The target is a GNAT family N-acetyltransferase from Cyanophyceae, and the binder is a nanobody.

Target sequence: MKLEIITERMQLSPVTEADTDELHQLWTQPEIRKYLWDDRIIEASQTQQIVTQSISAFSDREYGLWLARLLNTKPLIGFCGYWPFFEPPQIQLIYGLSPQYWGRGLATEMARAAIDYGFQEWGFKVICASTDVPNKASIAVIKRLGMTYQKQEEINGKETIFYQLNRN

Starting nanobody: QVQLQESGGGLVQPGGSLRLSCTASESISKLARMGWYRQISGKERELVARIYTRDGSTDYSDSVKGRFTITRDNTKNTVYLQMNSLKRGDTAVYYCNALRDEKLINIEIWGQGTQVTVSS

Structure prediction before any mutation:
């Protein structure tokens, strides 16, 4: 099974234990934590827990996170993948990019690669994504990916909008 | 941190009924799910019943289906377990459990437990 993903401009690699500190720094940036973490600064141990869970989930072909870097570079610029959200859990496409790389189509490129992988390698028939209604940037990427509106629902006191993409 | 307080345990004869209550220190509409587990002496803690906040759906262990019913009352921040047709094998410490959904992290919360004894 091929776990690495190469796009036009990026390498997407499954998260490893060695990536924990760099991922934690990414996830605590104000622009990223705003919607991903409801503006909380999560603990490093919580990031470690997620990394460990992702490694296990990749082994089972169920879900997991890739870390994004520009080709032939070392700095972490973003992440994407699939993660169980909500109760009961539903697998959701997620992605994020450091703000200095916004506006270049990189989030869409990264997410499209994860979508193709999910359809081709994991055999997903439907891919779902959701976001807080005020998160216009995430909605714009979702629409560029060709995902279609599914529903809007209040979850834990927040209005959440859901989109989906069917395999063709 | 959210606190859970159980009540309603006690001694009951086989065939009898009890109603357990679990009250949360915050609005239960903000907890992703609540439920009941039990620990029968000498065994590991096991699921009894749970209810999901999002759609109100429920799960029951096979050993209690048809006899136990979980319900919630958002105005009282309380989840109930109605236990009917009790058997000696239902003797256990019953624990309230809740899940707080924190995005990619789930936080599990436990009560202190309440004893249910089914005895002649």
């Amino acid at each position: 099974m091929k776990l690495e993903i190469i796009t036009e401009r990026m390498q997407l690699s499954p998260v490893t234990e060695a990536d924990t500190d760099e991922l934690h720094q990414l996830w605590t940036q104000p622009e990223i934590r705003k919607y991903l973490w409801d503006d909380r600064i999560i603990e490093a141990s919580q990031t470690q827990q997620i990394v460990t869970q992702s490694i296990s989930a990749f082994s089972d072909r169920e879900y997991g996170l890739w870390l994004a870097r520009l080709l032939n570079t070392k700095p972490l610029i973003g992440f994407c993948g699939y993660w169980p959200f909500f109760e009961p859990p539903q697998i959701q496409l997620i992605y994020g990019l450091s703000p200095q790389y916004w506006g270049r189509g990189l989030a869409t490129e990264m997410a499209r690669a994860a979508i193709d992988y999910g359809f081709q390698e994991w055999g997903f028939k439907v891919i779902c994504a959701s976001t807080d209604v005020p998160n216009k940037a995430s909605i714009a990427v979702i629409k560029r990916l060709g995902m279609t509106y599914q529903k809007q629902e209040e979850i834990n006191g927040k209005e959440t909008i859901f989109y989906q993409l069917n395999r063709n | 941190q959210v606190q859970l307080q159980e009540s309603g345990g006690g001694l009951v004869q086989p065939g009898g009924s009890l109603r357990l209550s679990c009250t949360a220190s915050e609005s239960i509409s903000k907890l992703a799910r609540m439920g009941w587990y039990r620990q029968i002496s000498g065994k590991e803690r096991e699921l009894v019943a749970r209810i999901y906040t999002r759609d109100g759906s429920t799960d029951y262990s096979d050993s209690v289906k048809g006899r136990f019913t979980i319900t919630r009352d958002n105005t009282k921040n309380t989840v109930y377990l109605q236990m009917n047709s009790l058997k000696r094998g239902d003797t256990a410490v019953y624990y309230c459990n809740a899940l707080r959904d924190e995005k990619l992290i789930n936080i599990e919360i436990w009560g202190q437990g309440t004893q249910v004894t089914v005895s002649s």

Numbering runs sequentially along each chain rather than following an antibody scheme. The target site combined a hydrophobic patch around Trp37, Ile50, Trp83 and Phe85, a loop bearing Phe86, Glu87 and Pro88, and a polar region around Gln90 and Glu153. The nanobody's CDR3 met the patch, its CDR2 met the polar region, and all three CDRs reached Glu87. Every structure and outcome here is a computational prediction, untested by experiment.

## Variant 1: Y52K/L104H

The binder's Tyr52, in CDR2, rested against the target's Glu87 and Pro88. Leu104, in CDR3, lay among Trp27, Trp37, Ile50, Trp83 and Phe85, its backbone hydrogen-bonded to Trp83. The variant ranked far lower than the start and could not be placed reliably. Burying a polar histidine may have been costly, though Lys52 could share the blame.

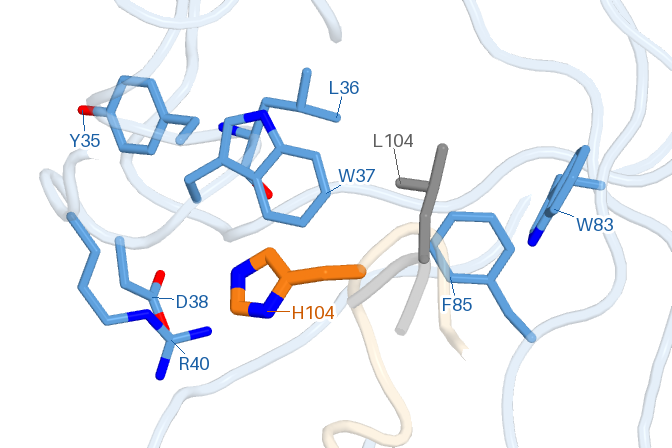
L104H near the target's Trp37, Trp83 and Phe85, with the old side chain gray, the new one orange and target residues blue. Here and below, any dashes link polar atoms that lie close in one sampled model; the discussion ignores those that don't recur across predictions.

## Variant 2: I105L

In CDR3, Ile105 touched the target's Trp37, Gln46 and Ile50. Leucine left the ranking about the same and was not retained. It met the same residues, as might be expected of a similarly hydrophobic isomer.

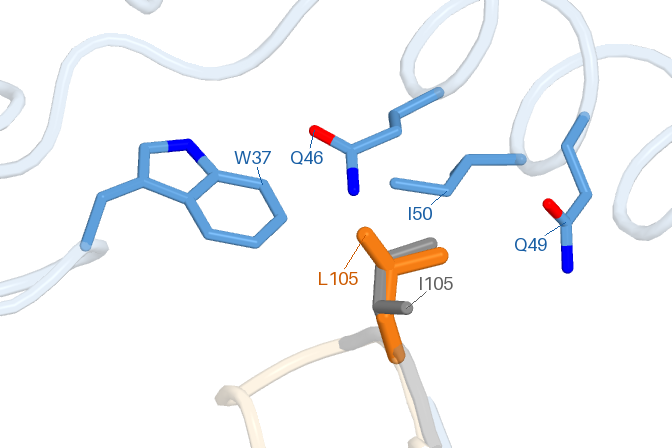
I105L with the target's Trp37, Gln46 and Ile50.

## Variant 3: Y52T

This mutation removed the ring lying against the target's Glu87 and Pro88. It was predicted to improve binding and became the running best. Thr52 touched only Glu87. Elsewhere in the binder, Arg33 gained close contact with Glu87, Leu104 reached Ile94, and Asn106 lost its hydrogen bond to Glu87. The smaller side chain perhaps let the loops settle more comfortably.

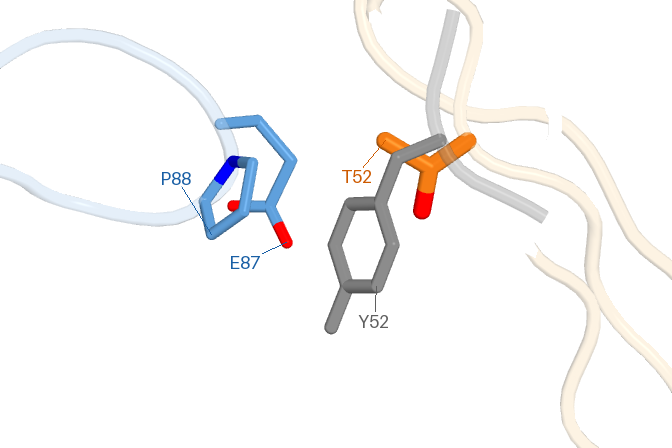
Y52T beside the target's Glu87 and Pro88.

## Variant 4: L104S/I105V

Both CDR3 side chains were shortened: Leu104 in the target's aromatic pocket, and Ile105 against Trp37, Gln46 and Ile50. Predicted binding was greatly impaired, and no dependable complex emerged. Serine probably left the pocket underfilled, but its effect could not be separated from valine's.

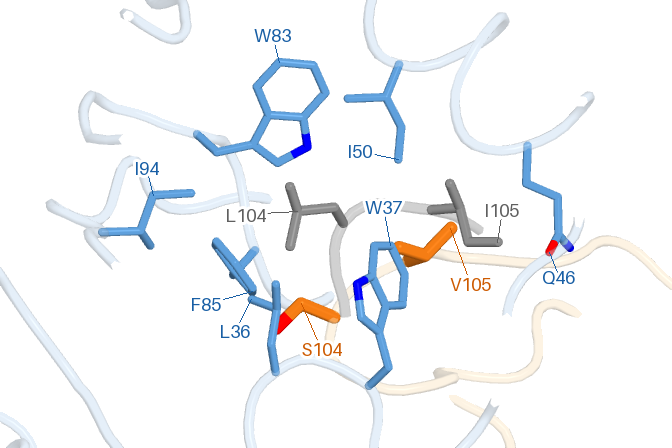
L104S/I105V laid onto the earlier design's pose, with the target's Trp37, Ile50, Trp83 and Phe85.

## Variant 5: K103Y

Lys103 of CDR3 ran along the target's Leu36 and Trp37, hydrogen-bonded to the Tyr35 backbone and formed salt bridges with Asp38 and Asp132. Tyrosine ranked lower than the running best. Its ring touched Leu36, Trp37 and Phe85, but the polar interactions vanished, suggesting that this acidic spot preferred a positive charge.

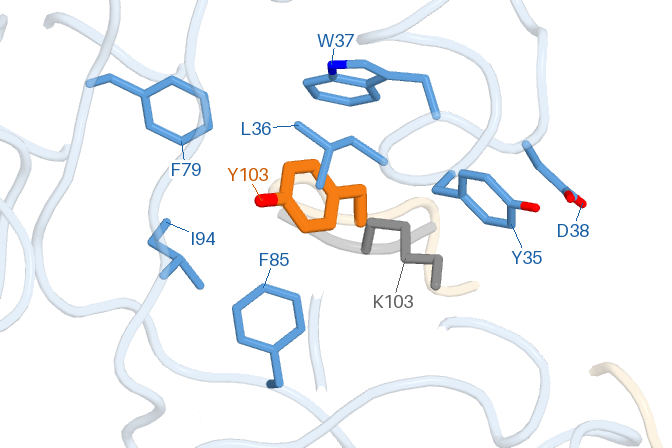
K103Y among the target's Tyr35, Leu36, Trp37, Asp38 and Phe85.

## Variant 6: R54P

Arg54 of CDR2 hydrogen-bonded to the target's Gln90 and lay against Glu153 in a salt bridge, despite the nearby positive charge of Lys151. Proline was predicted to impair binding severely. The binding mode became uncertain, plausibly because proline cannot supply those polar interactions and also constrains the backbone.

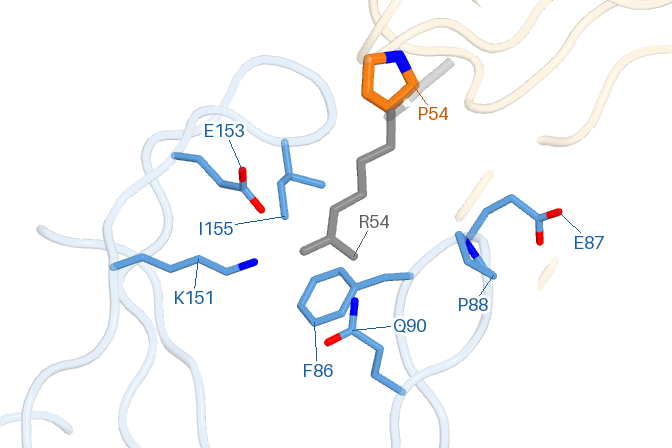
R54P near the target's Gln90, Lys151 and Glu153.

## Variant 7: D101N/L104P

In CDR3, Asp101 only grazed the target's Phe86 and Asn156, whereas Leu104 filled the pocket. The pair ranked far below the running best, without a trustworthy placement. Proline, which shortens the side chain and removes the backbone NH, seemed the likelier cause, although neither mutation was tried alone.

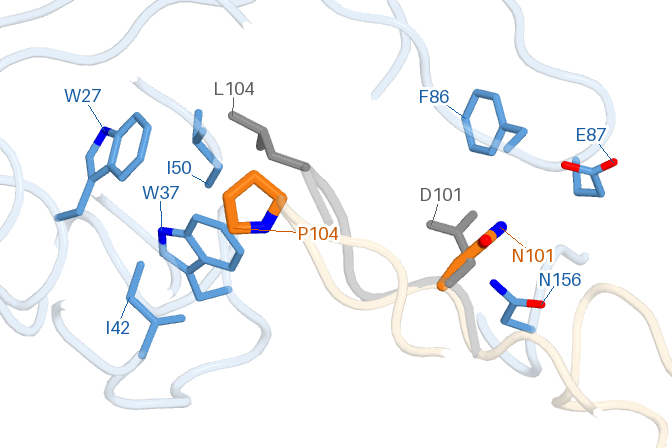
D101N/L104P laid onto the earlier design's pose, with the target's Trp37, Ile50, Phe86 and Asn156.

## Variant 8: K30Y/R54Q

Lys30, in CDR1, brushed the target's Asn156, while Arg54 engaged Gln90 and Glu153. Together the mutations were predicted to impair binding. Tyr30 leaned on Asn156, Gln54 hydrogen-bonded to Glu153 and touched Ile155, and Leu104 lost Ile94. These new contacts apparently did not make up for the missing salt bridge and Gln90 bond.

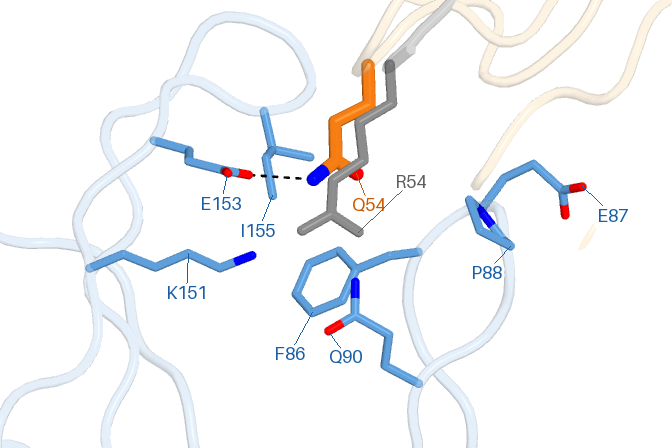
R54Q with the target's Gln90, Glu153 and Ile155.

## Variant 9: I105Q

A polar amide replaced the binder's isoleucine beside Trp37, Gln46 and Ile50. Predicted binding was essentially unchanged, so the running best stood. Gln105 lay against the target's Gln46 and hydrogen-bonded to it and Gln49, while Leu104 lost Ile94. At this edge of the patch, hydrogen bonds could seemingly substitute for hydrophobic contact.

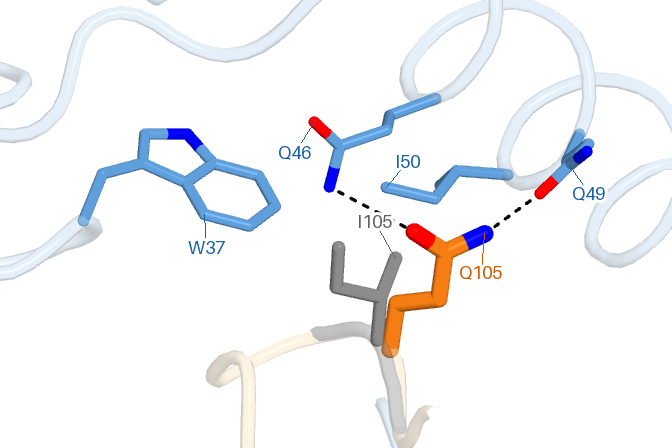
I105Q with the target's Trp37, Gln46, Gln49 and Ile50.

## Variant 10: R54K

Lysine kept the positive charge of the binder's arginine, which bridged the target's Gln90 and Glu153. The variant ranked far lower, and its position on the target was unresolved. Charge alone was evidently insufficient; arginine's longer reach and branched hydrogen-bonding group may be needed to engage both partners.

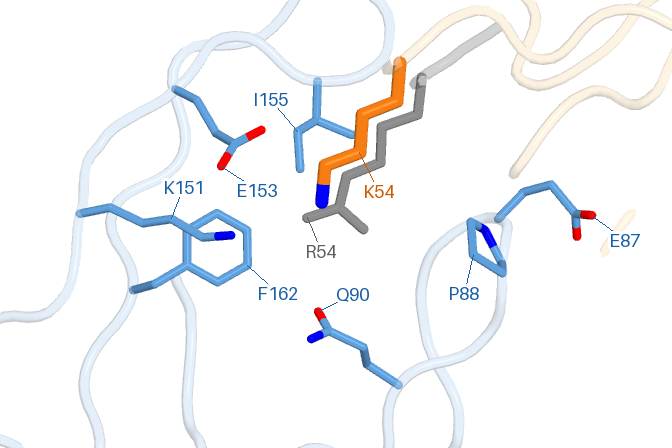
R54K near the target's Gln90, Lys151 and Glu153.

## Variant 11: L99I/E102T/L104I

Within CDR3, Leu99 touched the target's Glu87, Glu102 formed a salt bridge with Arg40, and Leu104 occupied the pocket. A large impairment of binding was predicted, with no credible complex. All three replacements branch at the beta carbon and might have distorted the loop, but no single one could be blamed.

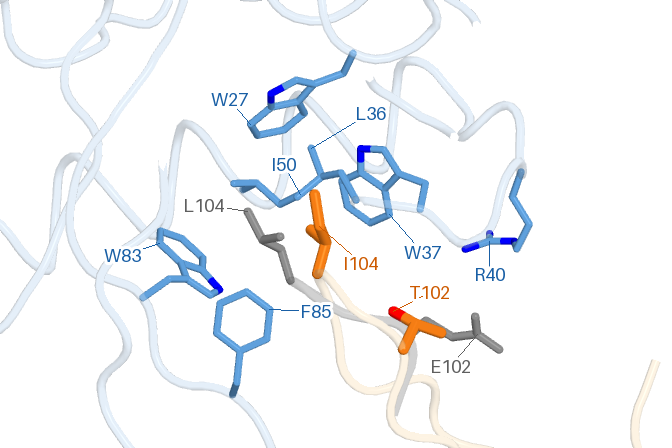
E102T and L104I laid onto the earlier design's pose, with the target's Trp37, Arg40, Trp83 and Phe85.

## Variant 12: D101M/E102I

Two acidic CDR3 residues became hydrophobic: Asp101, marginally touching the target's Phe86 and Asn156, and Glu102, paired with Arg40. This variant ranked higher and became the running best.

Met101 lay against Phe86 and Glu87, and Ile102 against Trp37, Asp38 and Arg40. In CDR1, Ser29 gained a backbone-to-backbone hydrogen bond with Gly157, and Lys30 met Asn156. However, the binder's Arg100 now approached the like-charged Arg40, Lys103 lost Trp37 and its Asp38 salt bridge, and Leu104 lost Trp27. Broader nonpolar contact, and less negative charge near an acidic surface, probably outweighed the losses, with credit belonging to the pair.

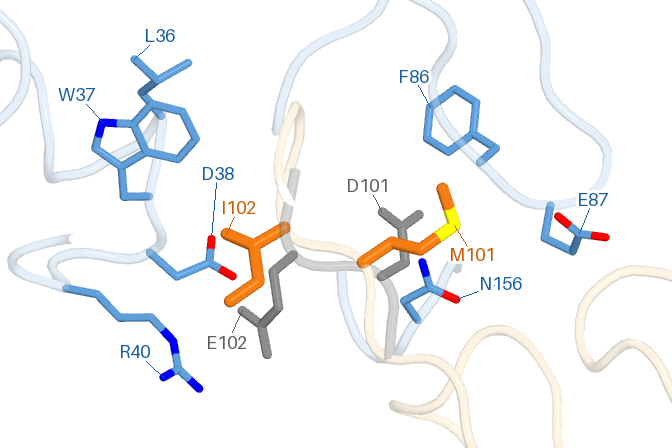
D101M/E102I with the target's Trp37, Asp38, Arg40, Phe86 and Glu87.

## Variant 13: T53I/S57V/I105L

Thr53 and Ser57 of CDR2 had no lasting contact with the target, while Ile105 now touched Trp37, Ile42 and Gln46. The combination was predicted to improve binding and was carried forward. Ile53 and Val57 still made no persistent contact, Leu105 kept only Trp37 and Gln46, and Lys30 eased away from Asn156. The contacts did not explain the gain. Since I105L had been neutral earlier, an effect on CDR2's shape was one possibility.

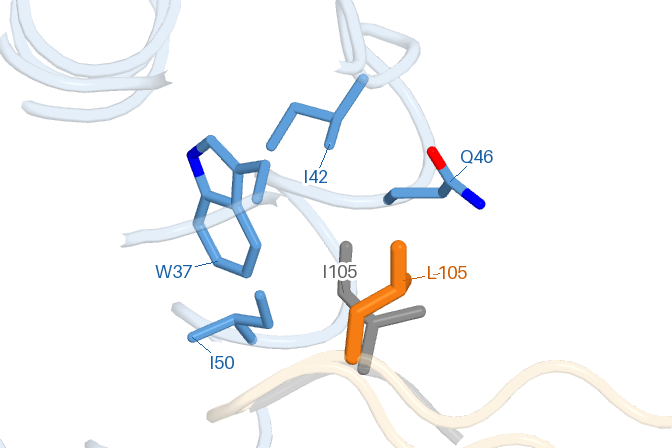
I105L with the target's Trp37, Ile42 and Gln46.

## Variant 14: K30I/T52F/R54D

The binder's Lys30 skimmed Asn156 and Gly157, Thr52 touched Glu87, and Arg54 engaged Gln90, Glu153 and now Ile155. These mutations ranked lower than the running best. Ile30 scarcely reached Asn156, and Phe52 kept Glu87. Asp54 touched Ile155 and hydrogen-bonded to Asn156, as did the Leu31 backbone, while Leu105 gained Ile42 and Ile50. The likely cost was the loss of both the Arg54 polar interactions and Arg33's salt bridge to Glu87.

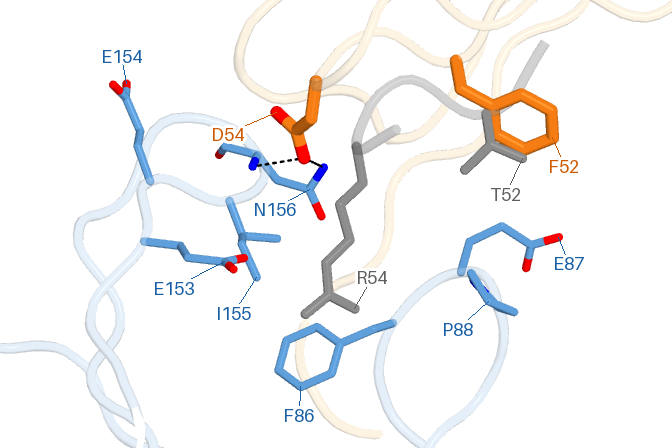
T52F and R54D with the target's Glu87, Glu153, Ile155 and Asn156.

## Variant 15: R54M/R100K/L104W

The binder's Arg54 held Gln90 and Glu153, Arg100 sat near the target's Arg40, and Leu104 nestled among Trp37, Ile50, Leu65, Trp83, Phe85 and Ile94. Binding was predicted to be much impaired.

Met54 touched Pro88 and Ile155 without polar bonds, and Lys100 had no stable partner. The new tryptophan at 104 additionally reached Trp27, Leu36 and Phe79. Ala32 gained Glu87, Ile102 lost Trp37, and Lys103 traded Phe85 for Trp37 and Asp38. More contact did not mean a better design: losing Arg54 could account for the fall, and tryptophan may also have crowded the pocket.

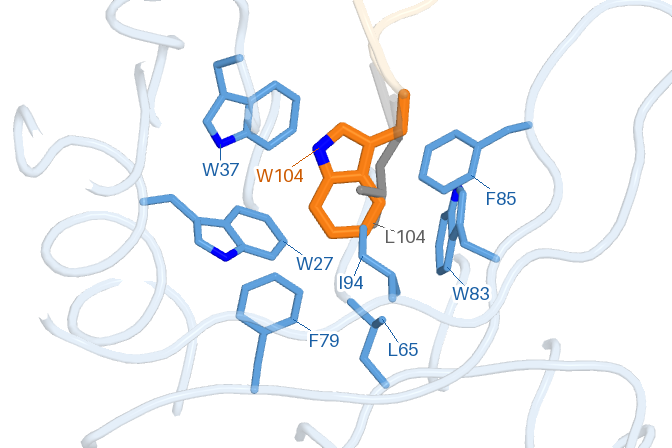
L104W among the target's Trp27, Trp37, Phe79, Trp83 and Phe85.

## Variant 16: S29A/R54F

Ser29 of CDR1 bonded backbone to backbone with the target's Gly157, and Arg54 linked Gln90 and Glu153. The variant ranked lower and was set aside. Ala29 preserved the backbone bond, while Phe54 lay along Glu153, Glu154 and Ile155 without arginine's polar interactions, making R54F the more probable cause.

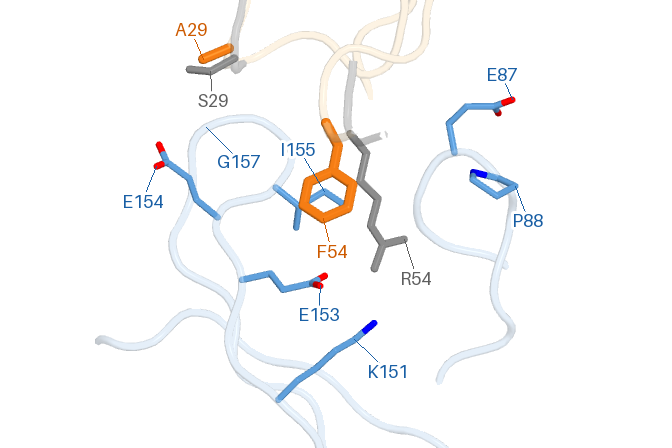
S29A/R54F with the target's Glu153, Glu154, Ile155 and Gly157.

## The resulting design

The overall best was variant 13, carrying Y52T/T53I/S57V/D101M/E102I/I105L. It ranked far higher than the start, and its interface was predicted with confidence.

Final nanobody: QVQLQESGGGLVQPGGSLRLSCTASESISKLARMGWYRQISGKERELVARITIRDGVTDYSDSVKGRFTITRDNTKNTVYLQMNSLKRGDTAVYYCNALRMIKLLNIEIWGQGTQVTVSS

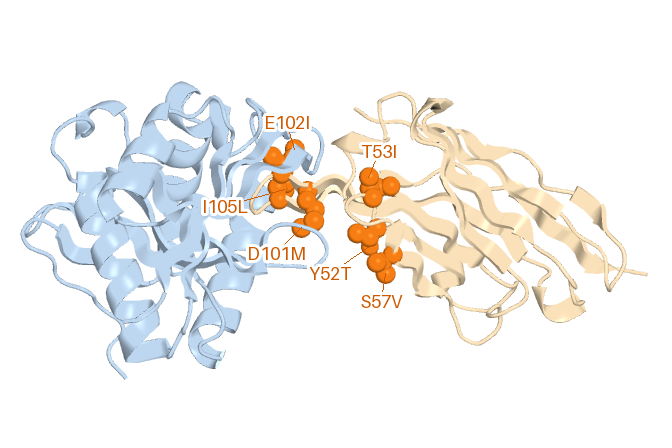
The whole final complex, with the target pale blue, the binder pale orange and side chains that differ from the start as orange spheres.

## What this target wants

The predictions favored arginine at binder position 54, spanning the target's Gln90 and Glu153. Every variant replacing it ranked lower, even with lysine. They also favored leucine at 104 in the aromatic pocket, although its replacements always came with other mutations. Lysine at 103, engaging the Tyr35 backbone and Asp132, outranked tyrosine.

Around these anchors, the models preferred a hydrophobic pair at 101 and 102, covering Phe86 and Trp37, and a small threonine at 52 beside Glu87, which also formed a salt bridge with the binder's Arg33. Position 105 accepted isoleucine, leucine or glutamine. Ile53 and Val57 accompanied a gain without a clear interface role. The predictions argued against polar residues, proline or extra bulk at 104, and against trading the polar interactions of 54 and 103 for mere surface contact.